# Tuning a nanobody against urease subunit gamma

Our target is urease subunit gamma: MNLSLREVQKLLITVAADVARRRLARGLKLNYSEAVALITDHVMEGARDGKLVADLMQSAREVLRVDQVMEGVDTMVSIIQVEVTFPDGTKLVSVHDPIYK

Our starting nanobody, numbered straight along its chain: QVQLVETGGGLVQPGGSLRLSCTASGFTFSDYAMYWVRQAPGKGLEWLSGINPDGSHKSYARSVKGRFTISRDNAKNTLYLQMNSLQPDDTAVYFCVKGRQFLGVSYGPGYWGQGTQVTVSS

Modelled complex:
């Protein structure tokens, strides 16, 4: 199987997001990489589902609450910016303050 | 050492235009997504716009979409923000921000410039 760097990165994000979900289910708080992966996975899957950029920018801010992450992660991850392929083309989705209080 | 230096701020009348520049050094500029953020007096930080590494994709906050244009010149290590139809509520310190990366995803905050003051008043 020959995967581009971008395809590898997307698969690793998916795996990291699955790890993050299992850790949340066990009552663990997420570190910054798990938080980034989980929110990014939400945006990528929503785009694959055909949701609009505007809807995803809003819903991505509802994925993680501040008490679900380790101290300081909400400050470290105050914006996420990801290139995402939608049915009508590749767009840059920017999510500001994605970890809600 | 990462350095970001914003220029082009100043005083402008309502309806006017300004072009902000951010000169970057200390990293491979063309490898990173870049952002503009502002802080109005007495308010929190507001994300305005972002641009991917090669400049092919851009994103804007609703408050500035249609009025502001982000661009970059990777040969000159410079980020730009063209601001048109400026209004008094655009008065703020404007910051150039370099993102961090994780698995090809940009996140922040990373490194910040000193900021440049933009004042819109009659």
């Amino acid at each position: 199987m020959n995967l581009s760097l971008r395809e590898v990165q997307k698969l690793l994000i998916t795996v990291a997001a699955d790890v993050a979900r299992r850790r949340l289910a066990r009552g663990l708080k997420l570190n910054y990489s798990e938080a980034v992966a989980l929110i990014t996975d939400h945006v990528m899957e929503g785009a694959r589902d055909g949701k609009l950029v505007a809807d995803l920018m809003q819903s991505a801010r509802e994925v993680l609450r501040v008490d679900q992450v380790m101290e300081g992660v909400d400050t470290m991850v105050s914006i996420i910016q990801v290139e995402v392929t939608f049915p009508d083309g590749t767009k840059l989705v920017s999510v500001h303050d994605p970890i809600y209080k | 050492q990462v350095q970001l230096v914003e220029t082009g701020g100043g005083l402008v009348q309502p309806g006017g235009s300004l072009r902000l520049s951010c000169t970057a050094s200390g990293f491979t500029f063309s490898d990173y997504a870049m952002y503009w953020v502002r802080q109005a007096p007495g308010k929190g930080l507001e994300w305005l716009s972002g641009i991917n590494p090669d400049g092919s994709h851009k994103s804007y906050a609703r408050s500035v979409k249609g009025r502001f244009t982000i661009s970059r010149d990777n040969a000159k290590n410079t980020l730009y923000l063209q601001m048109n139809s400026l209004q008094p509520d655009d008065t703020a310190v404007y910051f150039c921000v370099k993102g961090r990366q994780f698995l090809g995803v940009s996140y922040g905050p990373g490194y910040w410039g000193q900021g440049t003051q933009v004042t819109v008043s009659s």

The structures and binding effects we discuss, however plausible, are computed predictions rather than measurements.

## 1. Y107F

We begin with Y107F, and predicted binding holds about level. In the binder's CDR3 loop, Y107 rests against target Y32, V36, V77 and I80, and phenylalanine keeps those contacts. That suggests the ring matters more than its hydroxyl. The starting design remains the current lead.

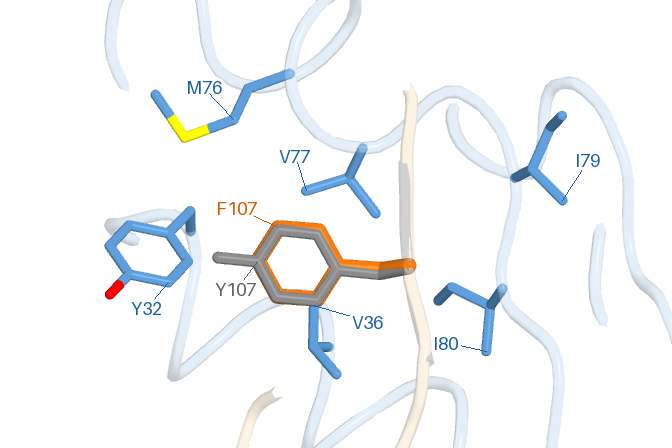
Y107F is shown among target Y32, V36, V77 and I80, with the old side chain gray, the new one orange and target residues blue. Each close-up shows one of several predicted models, with close polar atoms joined by dashes; the text goes by what most predictions agree on, which may be fewer bonds.

## 2. S106G

The S106G mutant is predicted to engage the target less strongly than the current lead. S106, in CDR3, hydrogen-bonds to target Q81, backbone to backbone, and the mutant cannot be placed reliably. Glycine could make the same bond, so perhaps its flexibility unsettles the loop.

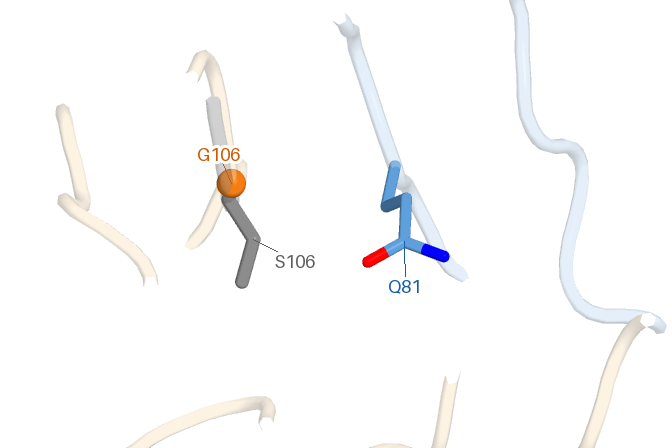
Here we see S106G beside target Q81.

## 3. H57T

We evaluate H57T, and the computed verdict is unfavorable. H57, in the binder's CDR2, lies against target T90 and hydrogen-bonds to its backbone. Threonine gives no trustworthy bound structure, and may simply be too short to reach.

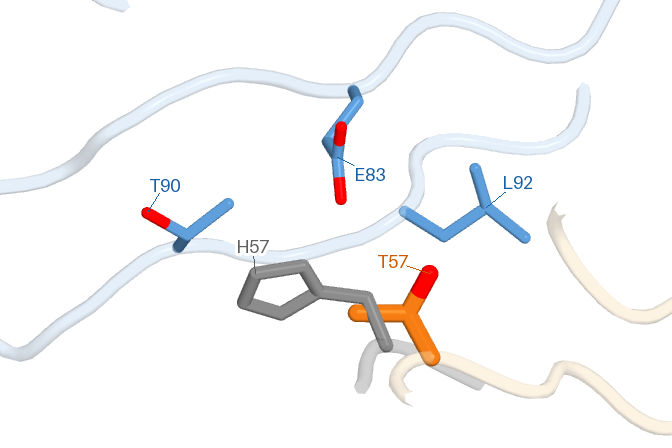
H57T appears with target E83, T90 and L92.

## 4. K58I

Given K58I, we expect diminished binding. K58 in CDR2 only grazes target L92, yet with isoleucine the binder's placement becomes uncertain. So faint a contact does not explain the loss.

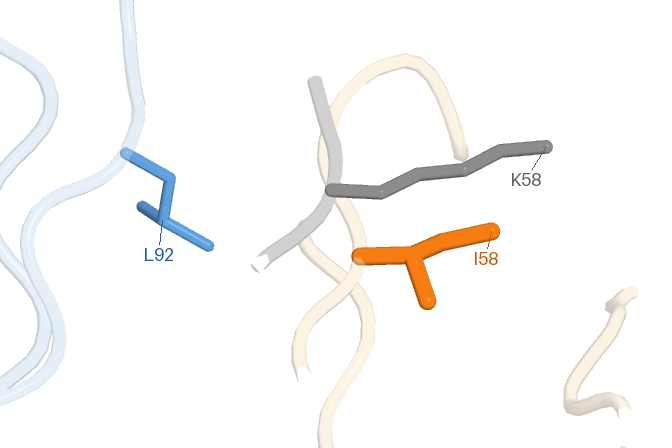
This view shows K58I near target L92.

## 5. H57Y

Now it is the turn of H57Y, and predicted binding worsens. Histidine holds on to target T90, whereas tyrosine leaves us without a dependable complex. An aromatic ring alone is apparently not what this CDR2 position needs.

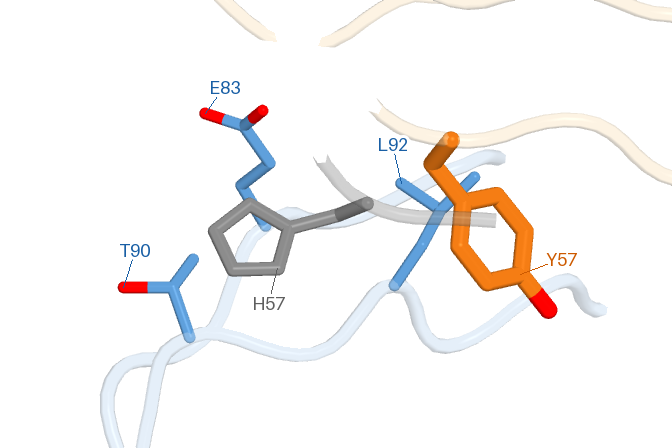
H57Y is drawn alongside target E83, T90 and L92.

## 6. S106K

The S106K mutant is modelled as binding less strongly than the current lead. We cannot tell whether the CDR3 backbone bond to target Q81 survives, because the new arrangement is unreliable. Since glycine also loses, I suspect this position prefers a small side chain to either none or a long, charged one.

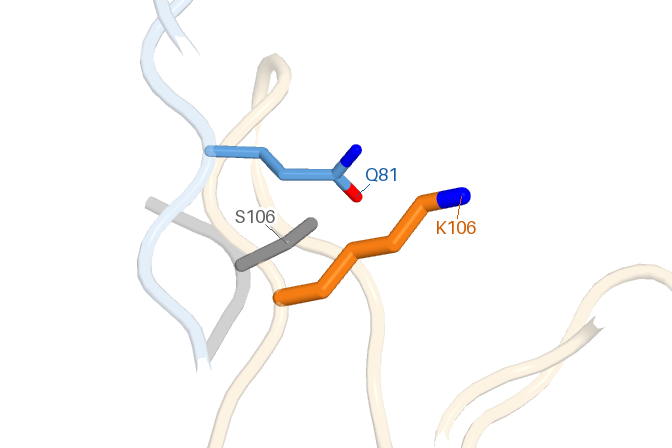
S106K is pictured with target Q81.

## 7. P109L

For P109L, the computed call is neutral. P109 in CDR3 leans on target M76, while leucine only brushes target S78. Elsewhere, binder H57 gains contact with target K91 and L92, but binder N52 lets go of target E83, and binder D54 sits near that like charge. These shifts may roughly cancel, and we keep proline.

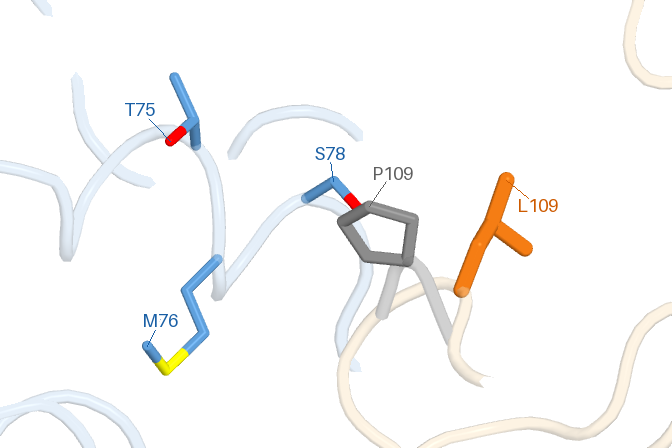
Here is P109L with target T75, M76 and S78.

## 8. N52F

With N52F, the expectation is weaker binding. N52 in CDR2 touches target E83 and hydrogen-bonds to it. The mutant has no convincing bound position, plausibly because a bulky, nonpolar ring offers a carboxylate no hydrogen bond.

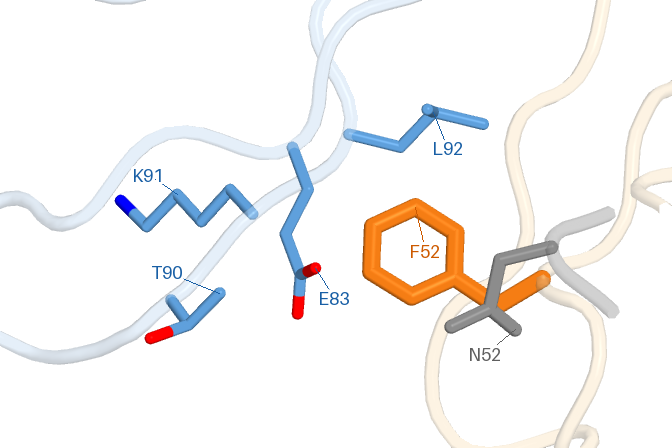
N52F is shown near target E83, T90, K91 and L92.

## 9. R100M

Our next mutation is R100M, and modelled binding declines. R100 in CDR3 makes only glancing contact with target M76, but methionine leaves the complex in doubt. The contacts give us no clear reason.

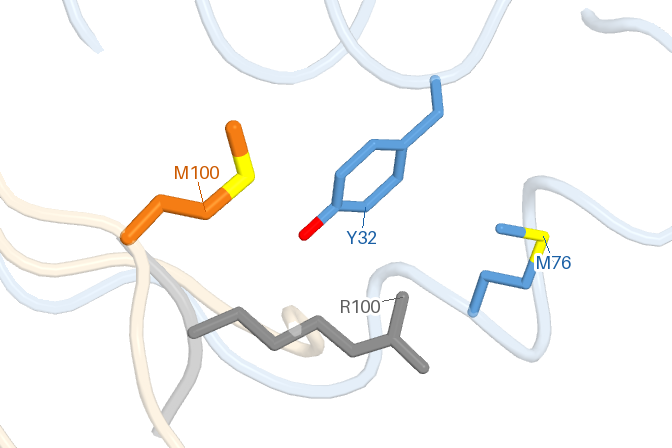
We see R100M with target Y32 and M76.

## 10. L103P

The L103P mutant is predicted to hold the target less firmly than the current lead. L103 in CDR3 nestles against L12 and I13 on a target helix. With proline, no reliable binding mode emerges. Proline shortens the side chain and constrains the backbone, and either could spoil that hydrophobic fit.

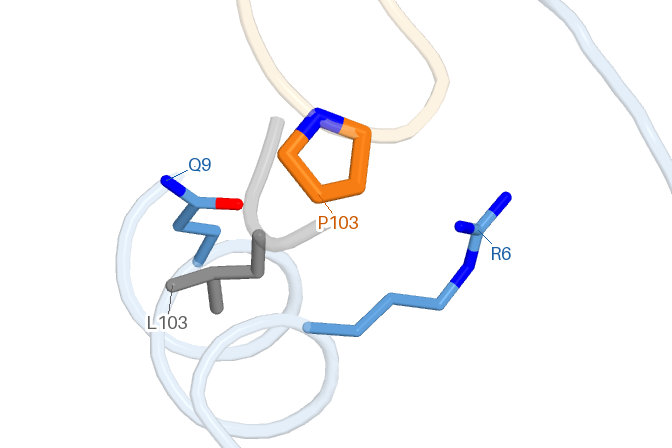
L103P is shown with target R6 and Q9, the old binder laid onto the new pose.

## 11. G108D

We assess G108D, and the prediction is unfavorable. The backbone of G108 in CDR3 hydrogen-bonds with S78 and I79 on a target strand. The aspartate mutant cannot be positioned with confidence, and so close an approach may leave little room for a side chain.

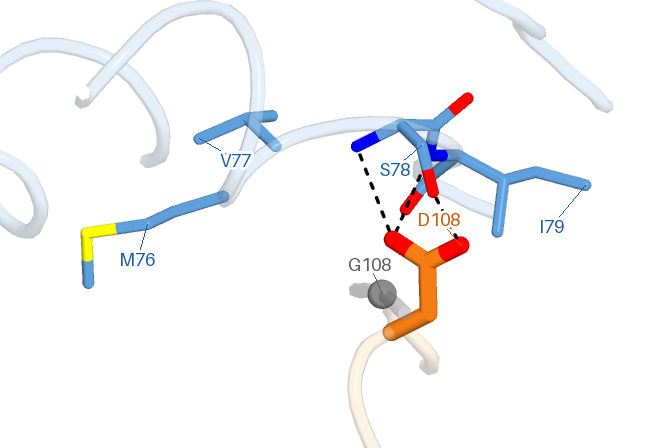
G108D appears beside target M76, V77, S78 and I79.

## 12. G108Y

Given G108Y, we again expect reduced binding. Glycine's pairing with target S78 and I79 gives way to an uncertain complex. A charged residue and an aromatic one both lose here, which points to a need for glycine's small size or backbone freedom.

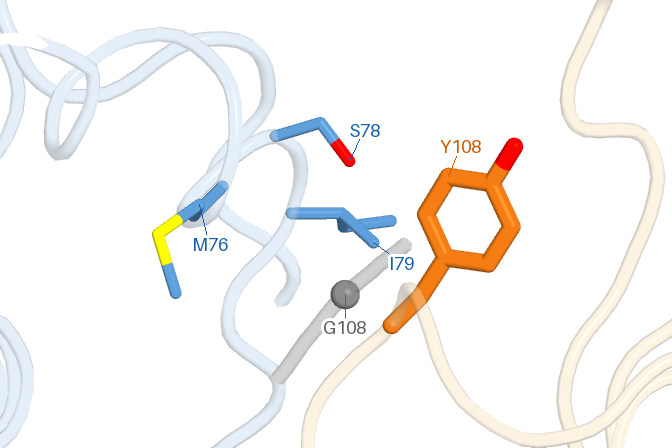
This view places G108Y by target M76, S78 and I79.

## 13. N52D

We come to N52D, and predicted binding weakens. Asparagine donates a hydrogen bond to target E83, and with aspartate we get no credible bound structure. The shape is nearly unchanged, so the likely trouble is swapping a donor for a negative charge beside another negative charge. Our current lead is still the starting design.

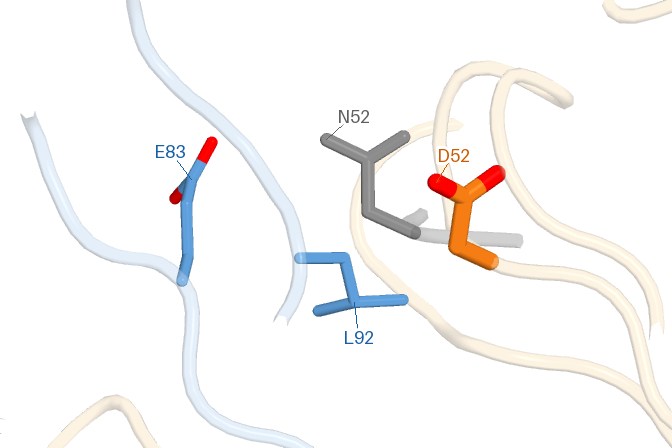
N52D is drawn with target E83 and L92.

## 14. H57K

The H57K mutant is predicted to engage the target more strongly than the current lead. Like histidine, lysine lies against target T90 and hydrogen-bonds to its backbone, so the contacts alone do not explain the gain. A long, flexible, positive side chain may suit the neighborhood of target E83, something neither threonine nor tyrosine offers. We carry H57K forward.

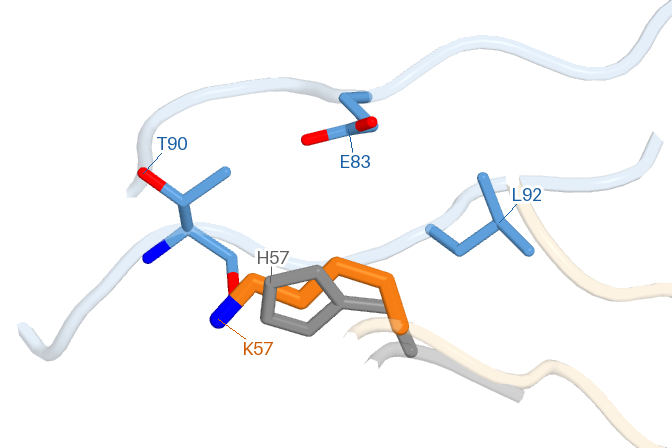
Here is H57K among target E83, T90 and L92.

## 15. G99M

We evaluate G99M on top of H57K, and the computed call is strongly favorable. G99 in CDR3 has no lasting contact with the target, whereas methionine reaches target I79 and Q81. Binder V105 also picks up target I13, while binder Y35 gives up target Q81. Methionine probably fills unused space over the strand, burying nonpolar surface. G99M joins the current lead.

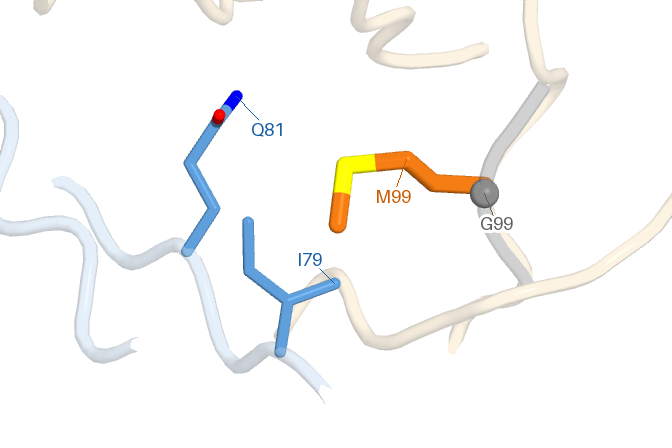
G99M is pictured beside target I79 and Q81.

## 16. M99S

Given M99S, we expect binding to fall sharply. Serine loses methionine's hold on target I79 and Q81. Binder Y35 regains target Q81, but the backbone of binder I51 loses its hydrogen bond to that residue, and binder K57 no longer rests on target T90. This supports the idea that position 99 needs nonpolar reach, and we keep methionine.

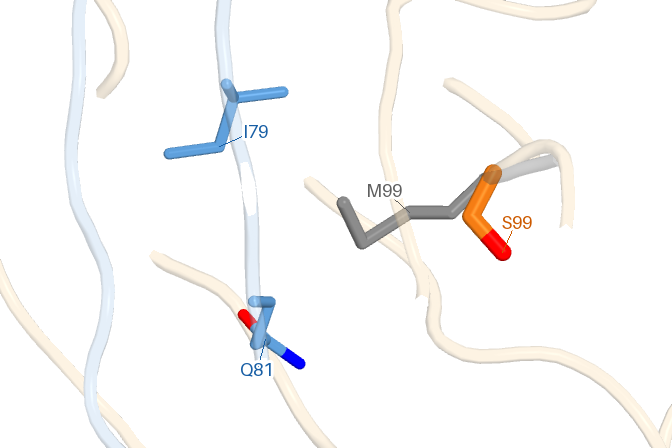
We see M99S next to target I79 and Q81.

## 17. S59L

Now consider S59L, where predicted binding improves. In the current lead, S59 of CDR2 touches target L92 and hydrogen-bonds to target S94. Leucine gives up the bond and settles against both residues. Meanwhile, binder W47 loses contact with target S94, and binder K57 loses its bond to the target T90 backbone. Better nonpolar coverage of the strand seems to outweigh these losses, and we carry S59L forward.

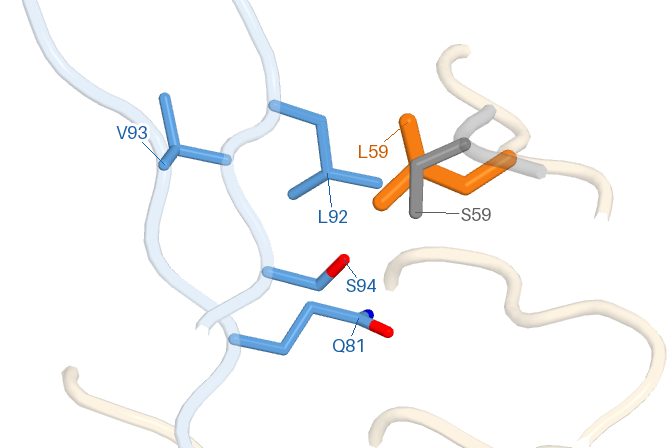
S59L appears with target Q81, L92, V93 and S94.

## 18. K57Y

The K57Y mutant is modelled as engaging the target less strongly than the current lead. Tyrosine meets target E83, T90 and L92, just as lysine does. Elsewhere, binder P109 gains target M76, while binder W47 and Y107 lose target I79 and V77, respectively. Losing the positive charge near target E83 may contribute, and lysine stays.

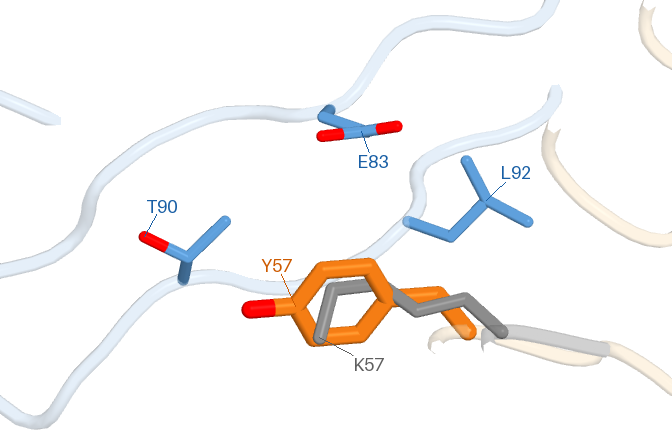
K57Y is shown among target E83, T90 and L92.

## 19. L103T

For L103T, the computed verdict is strongly unfavorable. Leucine covers target L12 and I13, and with threonine the binder has no dependable placement. Taken with the proline result, this suggests that the helix needs a larger hydrophobic partner. We keep leucine.

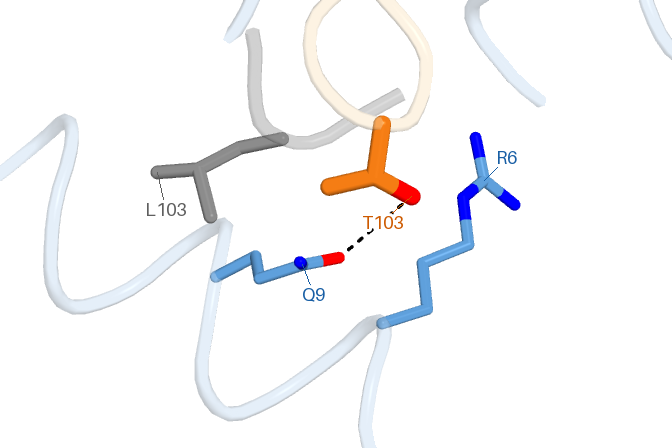
L103T is drawn with target R6 and Q9, the old binder superimposed on the new pose.

## What this target asks of a binder

Our best design overall is H57K+G99M+S59L, which has a confidently modelled interface and is predicted to bind far better than the start.

Here is its sequence: QVQLVETGGGLVQPGGSLRLSCTASGFTFSDYAMYWVRQAPGKGLEWLSGINPDGSKKLYARSVKGRFTISRDNAKNTLYLQMNSLQPDDTAVYFCVKMRQFLGVSYGPGYWGQGTQVTVSS

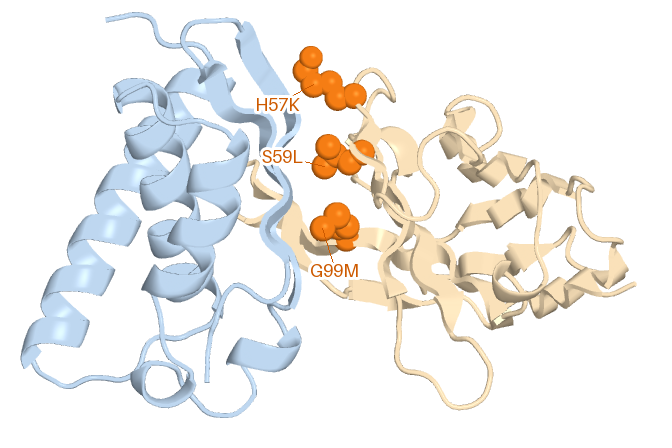
The whole final complex is shown with the target pale blue, the binder pale orange and the side chains of H57K+G99M+S59L as orange spheres.

So what do the predictions favor? First, they favor nonpolar side chains that reach the target's strands. The largest predicted gain comes from binder M99 over target I79 and Q81, and binder L59 adds to it over target L92 and S94. Binder Y35 and W47 also touch target I79, though neither is tested here.

Second, they favor a CDR3 that pairs its backbone with the target strand from S78 to Q81, with serine at binder position 106 and glycine at 108. The same loop covers the target's helices through F102, L103, V105 and Y107. Leucine is preferred at 103, while either tyrosine or phenylalanine serves at 107.

Third, around target E83, they favor a hydrogen-bond donor at binder position 52 and a flexible, positive side chain at 57.

As for what to avoid in the binder, the predictions argue against an acid or a bulky ring at 52 or 108, threonine or tyrosine at 57, glycine or lysine at 106, and shorter side chains at 99 or 103. They also favor keeping K58 and R100 over the nonpolar replacements we see here, a reminder that a residue with little target contact is not necessarily free to change.